# Mutants of an antibody Fv designed against acyl carrier protein

Target, bacterial acyl carrier protein (residues cited without a prefix): MSNVEERVKKIVAEQLGVKPEDMVNANDSSFVDDLGADSLDTVELVMALEEEFECEIPDDEAEKITTVQQAIDYVTKNAS

Starting Fv (heavy chain H: and light chain L:, each numbered sequentially): VH: QVQLVQSGAEVKKPGASVKVSCKGSGYTFTSEGIHWVRQAPGQRLEWIGEIQPSTGKAKYNQKFKGRVTLTVDISASTAYMELSSLRSEDTAVYYCARLILTKRDFTTIWGQGTLVTVSS VL: DVVMTQSPLSLPVTPGEPASISCRSSQSVLLGGIMNLLNWYLQKPGQSPQLLIYGASNRASGVPDRFSGSGSGTDFTLKISRVEAEDVGVYYCMQILKSQATFGQGTKVEIK

Structure prediction before any mutation:
């Protein structure tokens, strides 16, 4: 598990109340459909990712980030 | 258009249960949580809980935990709030609401309210 | 639990005059240093609550510009620059940290 992947999964687990062991194989999990996020959870998650990775995730990009892997991919590409 | 339509008023005796329905239309039912709020006569709005239809996971106000059960029927696009062991102080208007938040916007759709009267 | 405290609880106003309502939270509702999870609602008699202000200061669609919100963190204010007869009702502040909403006691605004 890469440092980025591990850090993203930690944030997701904390923000959505998911046990760390349930995050190990959650790369394809949807925040809404599989992890039960509502829109506030999603906004909080986006903000936590922006802070951790010192990047900006505009609303139109945030709409495309619906799975754990998509969050990993975005921050890998856009974090400095 | 997005709507939340609730079941009709109910009169119950103390000790009974009530189940209020909230049917969503005009949007993907599983895309957002459904909140439940009540208002006793002359009192503040009081949050009861939220259910996310996609997973069936619910969050409850601790005041009501143990007496309230939130459920969904995805095929009917309907959320339910069941309150058991009713007491006179449970007399209130019960609302369901859909809250959608982004970093730049916030929309709120409320059901029309369901009056539940608990009297002997 | 986050406790929301409004003042005043009753606010009789002469039409055309300003009104001001305070809301304080027992802990900060500022998410990520940028977004206050604080909304204001108006509940008119016999109606469901209507969203007026979201994020402490943003007017919801269709809300007249005589309504404004300000504040951050724990102290918030709703102002009505010139009260009109249609503005009567009970005003509530609400926070929604971690999807767990709590409301202030309400401020009843009425024409005297």
């Amino acid at each position: 598990m890469s440092n980025v992947e591990e850090r993203v999964k930690k944030i997701v687990a904390e923000q959505l109340g998911v046990k760390p062991e349930d995050m190990v194989n959650a790369n394809d999990s949807s925040f809404v459909d599989d992890l039960g996020a509502d829109s506030l959870d999603t906004v909080e998650l986006v903000m936590a990712l922006e802070e951790e990775f010192e990047c900006e995730i505009p609303d139109d990009e945030a709409e495309k980030i619906t799975t754990v892997q998509q969050a990993i991919d975005y921050v890998t590409k856009n974090a400095s | 258009q997005v709507q939340l339509v609730q079941s009709g008023a109910e009169v119950k005796k103390p000790g009974a249960s009530v189940k209020v329905s909230c049917k969503g239309s005009g949007y993907t039912f599983t895309s957002e949580g459904i909140h439940w709020v009540r208002q006793a006569p002359g009192q503040r709005l009081e949050w009861i809980g939220e259910i996310q239809p996609s997973t069936g996971k619910a969050k409850y106000n601790q005041k009501f935990k143990g007496r309230v059960t939130l459920t969904v029927d995805i095929s009917a696009s309907t959320a339910y709030m069941e309150l058991s062991s009713l007491r006179s102080e449970d007399t209130a208007v019960y609302y369901c609401a859909r809250l959608i938040l982004t970093k730049r916007d916030f929309t709120t759709i409320w059901g029309q309210g369901t009056l539940v009267t608990v009297s002997s | 639990d986050v406790v929301m405290t409004q003042s005043p609880l009753s606010l009789p106003v002469t039409p055309g005059e300003p009104a001001s309502i305070s809301c304080r939270s027992s802990q900060s509702v500022l998410l990520g240093g940028i977004m206050n999870l604080l909304n204001w609602y108006l509940q008119k008699p016999g109606q469901s609550p209507q969203l007026l202000i979201y994020g402490a200061s943003n007017r919801a669609s269709g809300v007249p510009d005589r309504f404004s919100g300000s504040g951050s963190g724990t102290d918030f204010t709703l102002k009505i620059s010139r009260v009109e007869a249609e503005d009567v009702g009970v005003y509530y502040c609400m926070q929604i940290l971690k999807s767990q909403a709590t409301f202030g006691q309400g401020t009843k605004v009425e024409i005297k």

All structures and binding changes described here were predicted by computation, and none was measured.

## 1. H:S54A/H:I100P

H:S54 in CDR-H2 hydrogen-bonded to the backbone of target V32 and rested against D33, while H:I100 in CDR-H3 only grazed S39. When alanine and proline were tried in their places, predicted binding dropped sharply, and the mutant could not be placed reliably on the target. Alanine removed a hydroxyl and proline may have distorted CDR-H3, but their effects could not be separated. The starting Fv remained the working design.

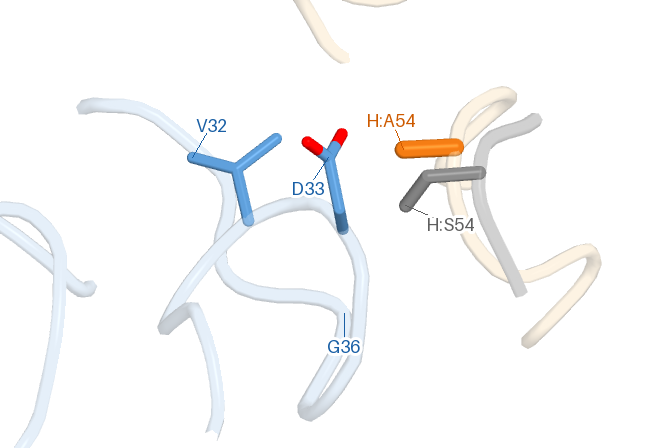
H:S54A overlaid on the earlier pose near V32, D33 and G36, with the old side chain gray, the new one orange and target residues blue. Dashes in these pictures mark polar contacts in a single prediction; the discussion ignores those that don't recur across predictions.

## 2. H:T30V

H:T30 in CDR-H1 lay at the rim of the interface, lightly touching V32 and D33. With valine there, computed binding deteriorated relative to the working design, and the mutation was dropped. Valine brushed only V32, and H:E32 no longer sat near the like charge of D38. These contacts did not readily explain the loss, although a rim position may suit threonine's hydroxyl better than a methyl group.

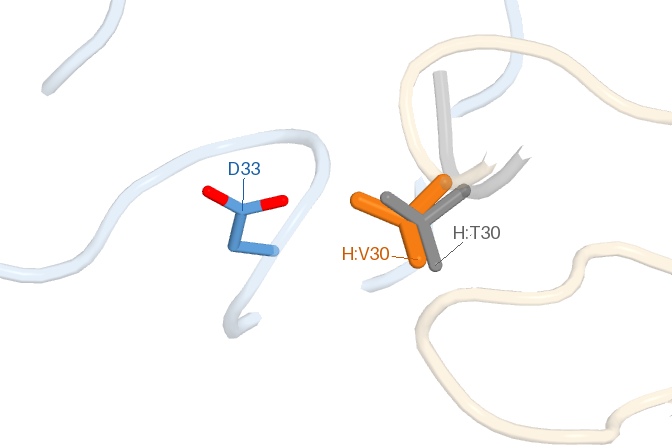
H:T30V beside target D33.

## 3. H:K59A

H:K59 in CDR-H2 formed a salt bridge with D41. Were alanine adopted, the model indicated, the target would be held far more weakly. No dependable bound structure emerged, and lysine was retained. Its positive charge probably mattered in this design because the surrounding region brought the binder's H:E32 and H:E50 close to an already acidic target surface.

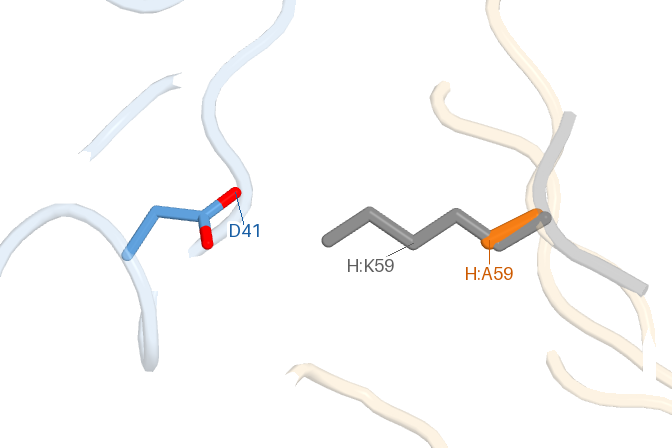
H:K59A overlaid on the earlier pose, with target D41.

## 4. H:S31D/L:L37I

H:S31 in CDR-H1 made marginal contact with V32, and L:L37 in CDR-L1 packed against L40. This double mutant was predicted to bind much more loosely, had no well-defined orientation on the target, and was set aside. Aspartate may have been repelled by nearby target carboxylates, or β-branched isoleucine may have fitted L40 poorly. Neither mutation was examined alone.

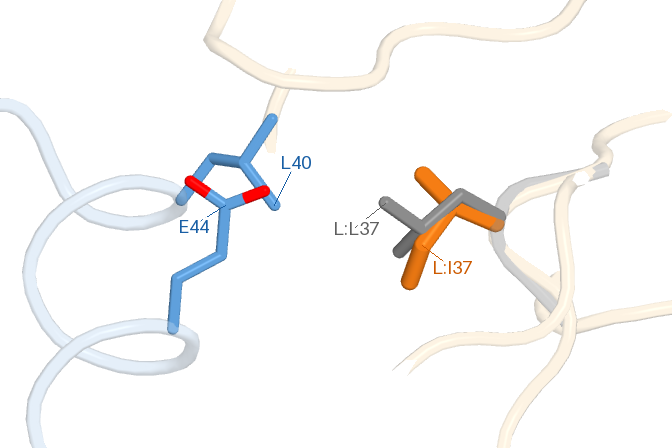
L:L37I overlaid on the earlier pose, with target L40 and E44.

## 5. H:S54G

Glycine replaced H:S54, the serine that bonded to the V32 backbone and leaned on D33. Following this mutation, modelled binding was reduced, so serine stayed. Glycine lost the hydrogen bond and kept only a glancing contact with D33. The hydroxyl probably helped to anchor CDR-H2, and glycine may also have made the loop more mobile.

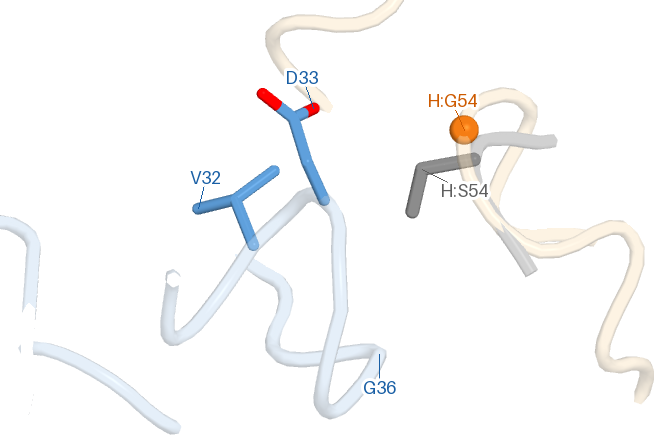
H:S54G with target V32, D33 and G36.

## 6. H:Q52I/H:K103Y

H:Q52 in CDR-H2 lay against G36 and hydrogen-bonded to the A37 backbone. H:K103 in CDR-H3 formed a salt bridge with E50 and bonded to the I57 backbone. With isoleucine and tyrosine present, the binder's hold was expected to loosen greatly. The bound arrangement was uncertain, and the pair was discarded. Isoleucine could not reproduce glutamine's hydrogen bond, and tyrosine offered E50 no countercharge; either change could have contributed.

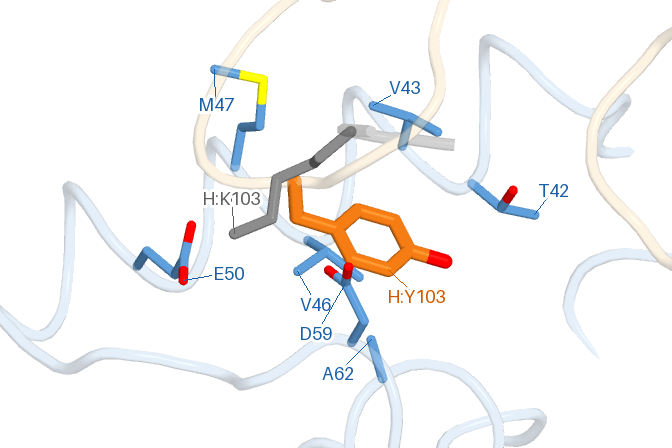
H:K103Y among target residues including V43, M47, E50 and D59.

## 7. H:Q52F

H:Q52, which met the target loop at G36 and A37, was next mutated alone. When phenylalanine was tried, binding fell steeply in the model, and no convincing complex formed. A rigid aromatic ring would forfeit the backbone hydrogen bond and might crowd the loop, suggesting a need for a slender polar side chain. Glutamine was kept.

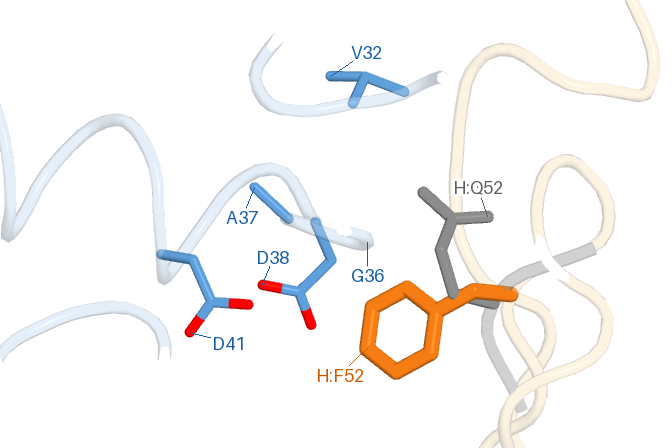
H:Q52F with target V32, G36, A37, D38 and D41.

## 8. H:I100V

H:I100 in CDR-H3, which only grazed S39, was shortened by one carbon. With valine there, predicted binding improved over the working design, and the mutation was carried forward. Valine likewise just reached S39, while H:K103 gained packing against D59 and H:L99 lost its backbone hydrogen bond to S39. The benefit was probably indirect, perhaps arising from a small resettling of the loop.

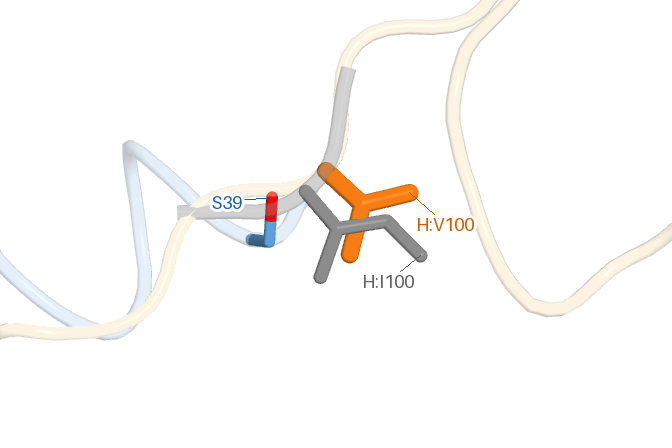
H:I100V beside target S39.

## 9. H:L99Y/L:S99T

H:L99 in CDR-H3 now made only faint contact with S39, and L:S99 in CDR-L3 hydrogen-bonded to D38. Had tyrosine and threonine been adopted, the predicted hold on the target would have been far weaker. The mutant found no reliable placement and was not kept. Both mutations added bulk near D38 and S39, so crowding was plausible, but it could not be assigned to either one.

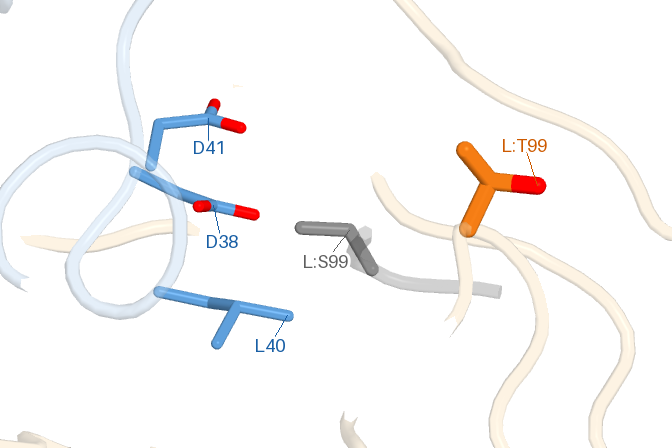
L:S99T with target D38, L40 and D41.

## 10. L:S99N

L:S99, the hydrogen-bond partner of D38, was changed to asparagine. This mutant was computed to bind much more loosely, and serine was retained. Asparagine bonded to D38 and D41 and touched L40. However, H:Q52 left the A37 backbone for D38 and D41, H:E32 stopped packing against D38, and the salt bridge from H:K59 to D41 broke. The new hydrogen bonds apparently did not repay the disruption of their neighbors.

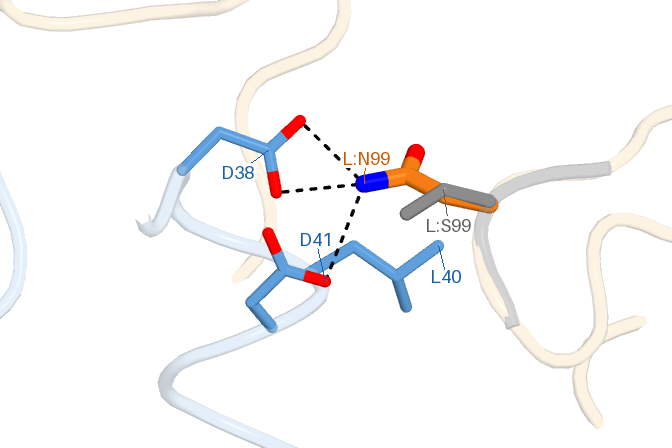
L:S99N with target D38, L40 and D41.

## 11. L:L31Y

L:L31 in CDR-L1 rested on the helical residues E44 and M47. Following its replacement by tyrosine, predicted binding was greatly reduced, and leucine stayed. The complex was too uncertain for new contacts to be assigned. A broad, inflexible ring may have fitted poorly where an aliphatic side chain had lain against the helix.

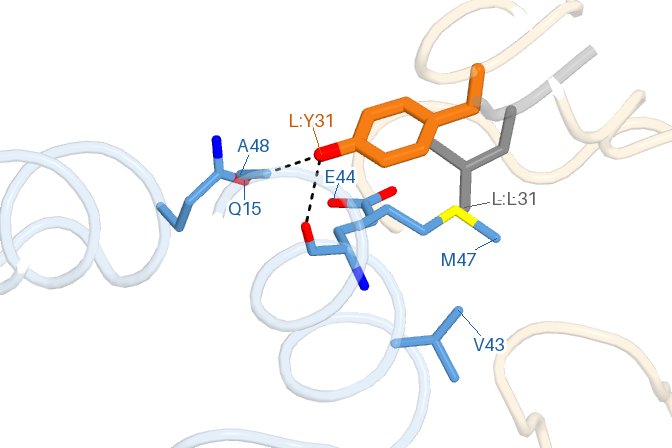
L:L31Y with target Q15, V43, E44, M47 and A48.

## 12. H:K57L

In the working design, H:K57 in CDR-H2 hydrogen-bonded to the backbone of L16 and L35. With leucine present, the binder's hold was expected to loosen, and the mutation was not adopted. Leucine merely skimmed L35. It lacked both the reach and the amino group of lysine, which probably accounted for the loss at a site presenting backbone carbonyls.

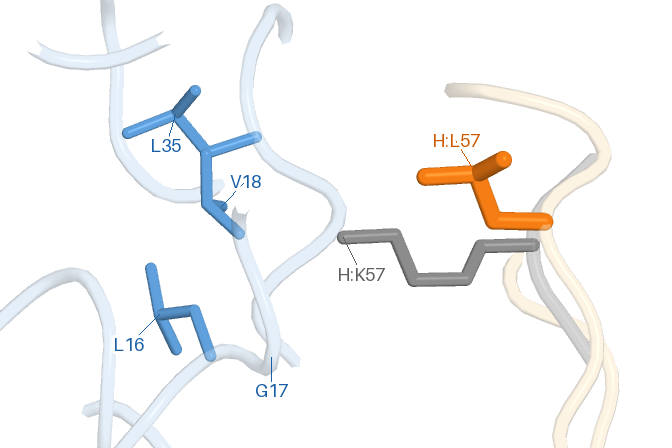
H:K57L with target L16, G17, V18 and L35.

## 13. H:G33M

H:G33 in CDR-H1 lay just within reach of D38. When methionine was tried, modelled binding dropped markedly, leaving no trustworthy bound structure. Glycine was kept. Its sparse contact did not necessarily mean that space was free, since the absence of a side chain may have been what allowed D38 to approach.

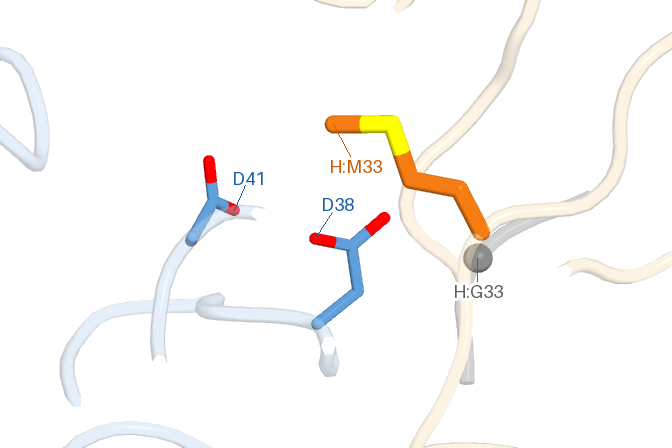
H:G33M with target D38 and D41.

## 14. L:G32R

L:G32 in CDR-L1 lay just within reach of M47. With arginine there, computed binding improved, and this mutant became the working design. Arginine packed along M47 and A48 and formed a salt bridge with E51. Elsewhere, H:R104 gained packing against D59, and L:K98 lost a backbone hydrogen bond to E44. Arginine probably suited this helix because its aliphatic stem covered nonpolar surface while its charged tip reached a carboxylate.

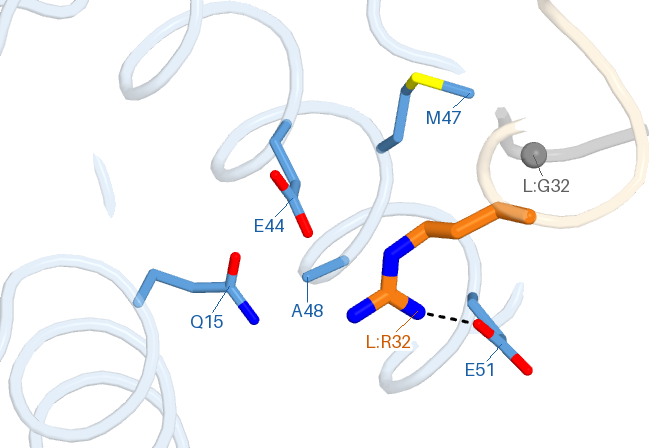
L:G32R with target Q15, E44, M47, A48 and E51.

## 15. L:L31M

L:L31, still resting on E44 and M47, was changed to methionine. Were this mutation adopted, the model indicated, the target would be held more tightly, and it joined the working design. Methionine kept the same partners, but L:R32 now packed against E44, and both L:R32 and L:K98 formed salt bridges with that glutamate. L:M35 lost contact with V43. Unlike tyrosine, the flexible, unbranched side chain may have preserved the packing while letting its charged neighbors approach.

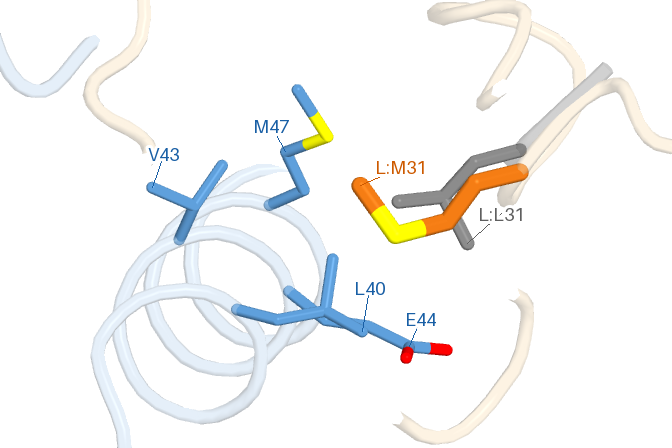
L:L31M with target L40, V43, E44 and M47.

## 16. H:L101T

H:L101 in CDR-H3 packed against L40 and V43 and hydrogen-bonded to S39 through its own backbone. The threonine mutant was predicted to bind far more loosely, with no clear binding geometry, and was discarded. Threonine was probably too short to cover this patch, and its β-branch may have disturbed the backbone that engaged S39.

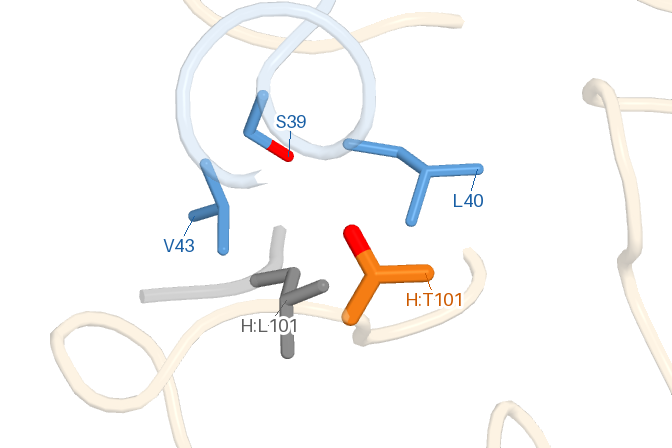
H:L101T overlaid on the earlier pose, with target S39, L40 and V43.

## 17. H:K103M/L:I34R

H:K103 paired with E50, bonded to the I57 backbone and lay against D59, while L:I34 in CDR-L1 contacted M47. Following the two mutations, predicted binding was enhanced, and both were carried forward. H:M103 packed against V43, M47 and D59, whereas L:R34 kept the M47 contact and took over the salt bridge to E50. The positions appeared to trade roles, adding nonpolar packing without leaving E50 unpaired, although neither mutation could be credited alone.

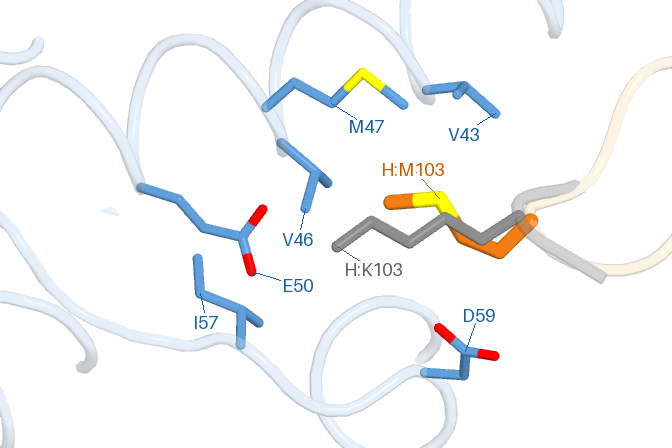
H:K103M with target V43, V46, M47, E50, I57 and D59.

## 18. H:L101H

Histidine replaced H:L101, which covered L40 and V43 and made a backbone hydrogen bond to S39. With this mutation present, the binder's hold was expected to stay about the same, and the working design kept leucine. Histidine preserved the hydrogen bond and packed against S39 and L40, but not V43. L:M31 gained contact with L40, and H:E32 lost its packing against D38. Set beside the threonine result, this suggested that size and shape mattered more here than strict hydrophobicity.

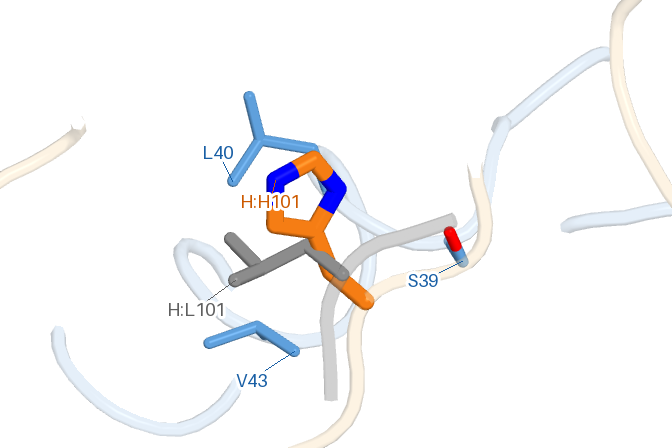
H:L101H with target S39, L40 and V43.

## Final design and target preferences

The best design of the series was mutant 17, which carried H:I100V/H:K103M/L:L31M/L:G32R/L:I34R. It was predicted to bind far better than the starting Fv, and its interface was modelled with confidence.

Final sequence: VH: QVQLVQSGAEVKKPGASVKVSCKGSGYTFTSEGIHWVRQAPGQRLEWIGEIQPSTGKAKYNQKFKGRVTLTVDISASTAYMELSSLRSEDTAVYYCARLVLTMRDFTTIWGQGTLVTVSS VL: DVVMTQSPLSLPVTPGEPASISCRSSQSVLMRGRMNLLNWYLQKPGQSPQLLIYGASNRASGVPDRFSGSGSGTDFTLKISRVEAEDVGVYYCMQILKSQATFGQGTKVEIK

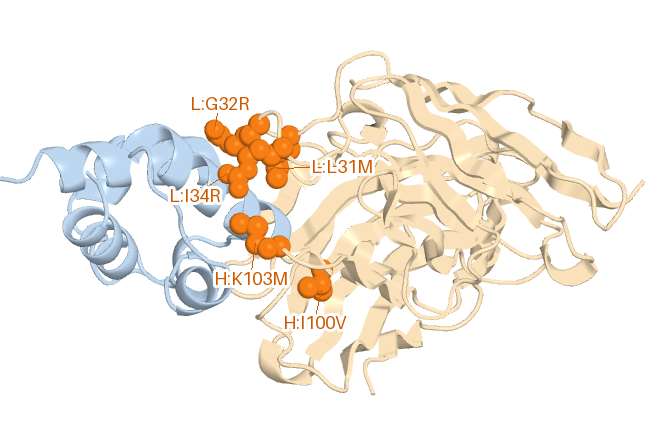
The final complex, with the target pale blue, the binder pale orange and side chains that differ from the start as orange spheres.

Along the helical surface from L40 to E51, the predictions favored nonpolar packing bordered by positive charge. Flexible methionines at L:31, L:35 and H:103 gathered around M47, L:L37 met L40, and H:101 accepted either leucine or histidine against L40. Around this patch, L:R32 paired with E44 and E51, L:R34 with E50, L:K98 with E44, and H:R104 with D59 and E63. Valine was preferred to isoleucine at H:100 despite making little direct contact.

Around the G36–D38 loop, the predictions favored keeping the existing polar side chains: H:Q52, H:S54 and H:K57 for bonds to the target backbone, and L:S99 for D38. H:E32 bonded to S39 but was never varied. Threonine at H:30, glycine at H:33 and lysine at H:59 each outperformed the replacement tried, although the salt bridge to D41 was absent from the final model.

The predictions disfavored added bulk near D38, aromatic rings at H:52 or L:31, a short β-branched residue at H:101, and the removal of side chains that hydrogen-bonded to the target backbone.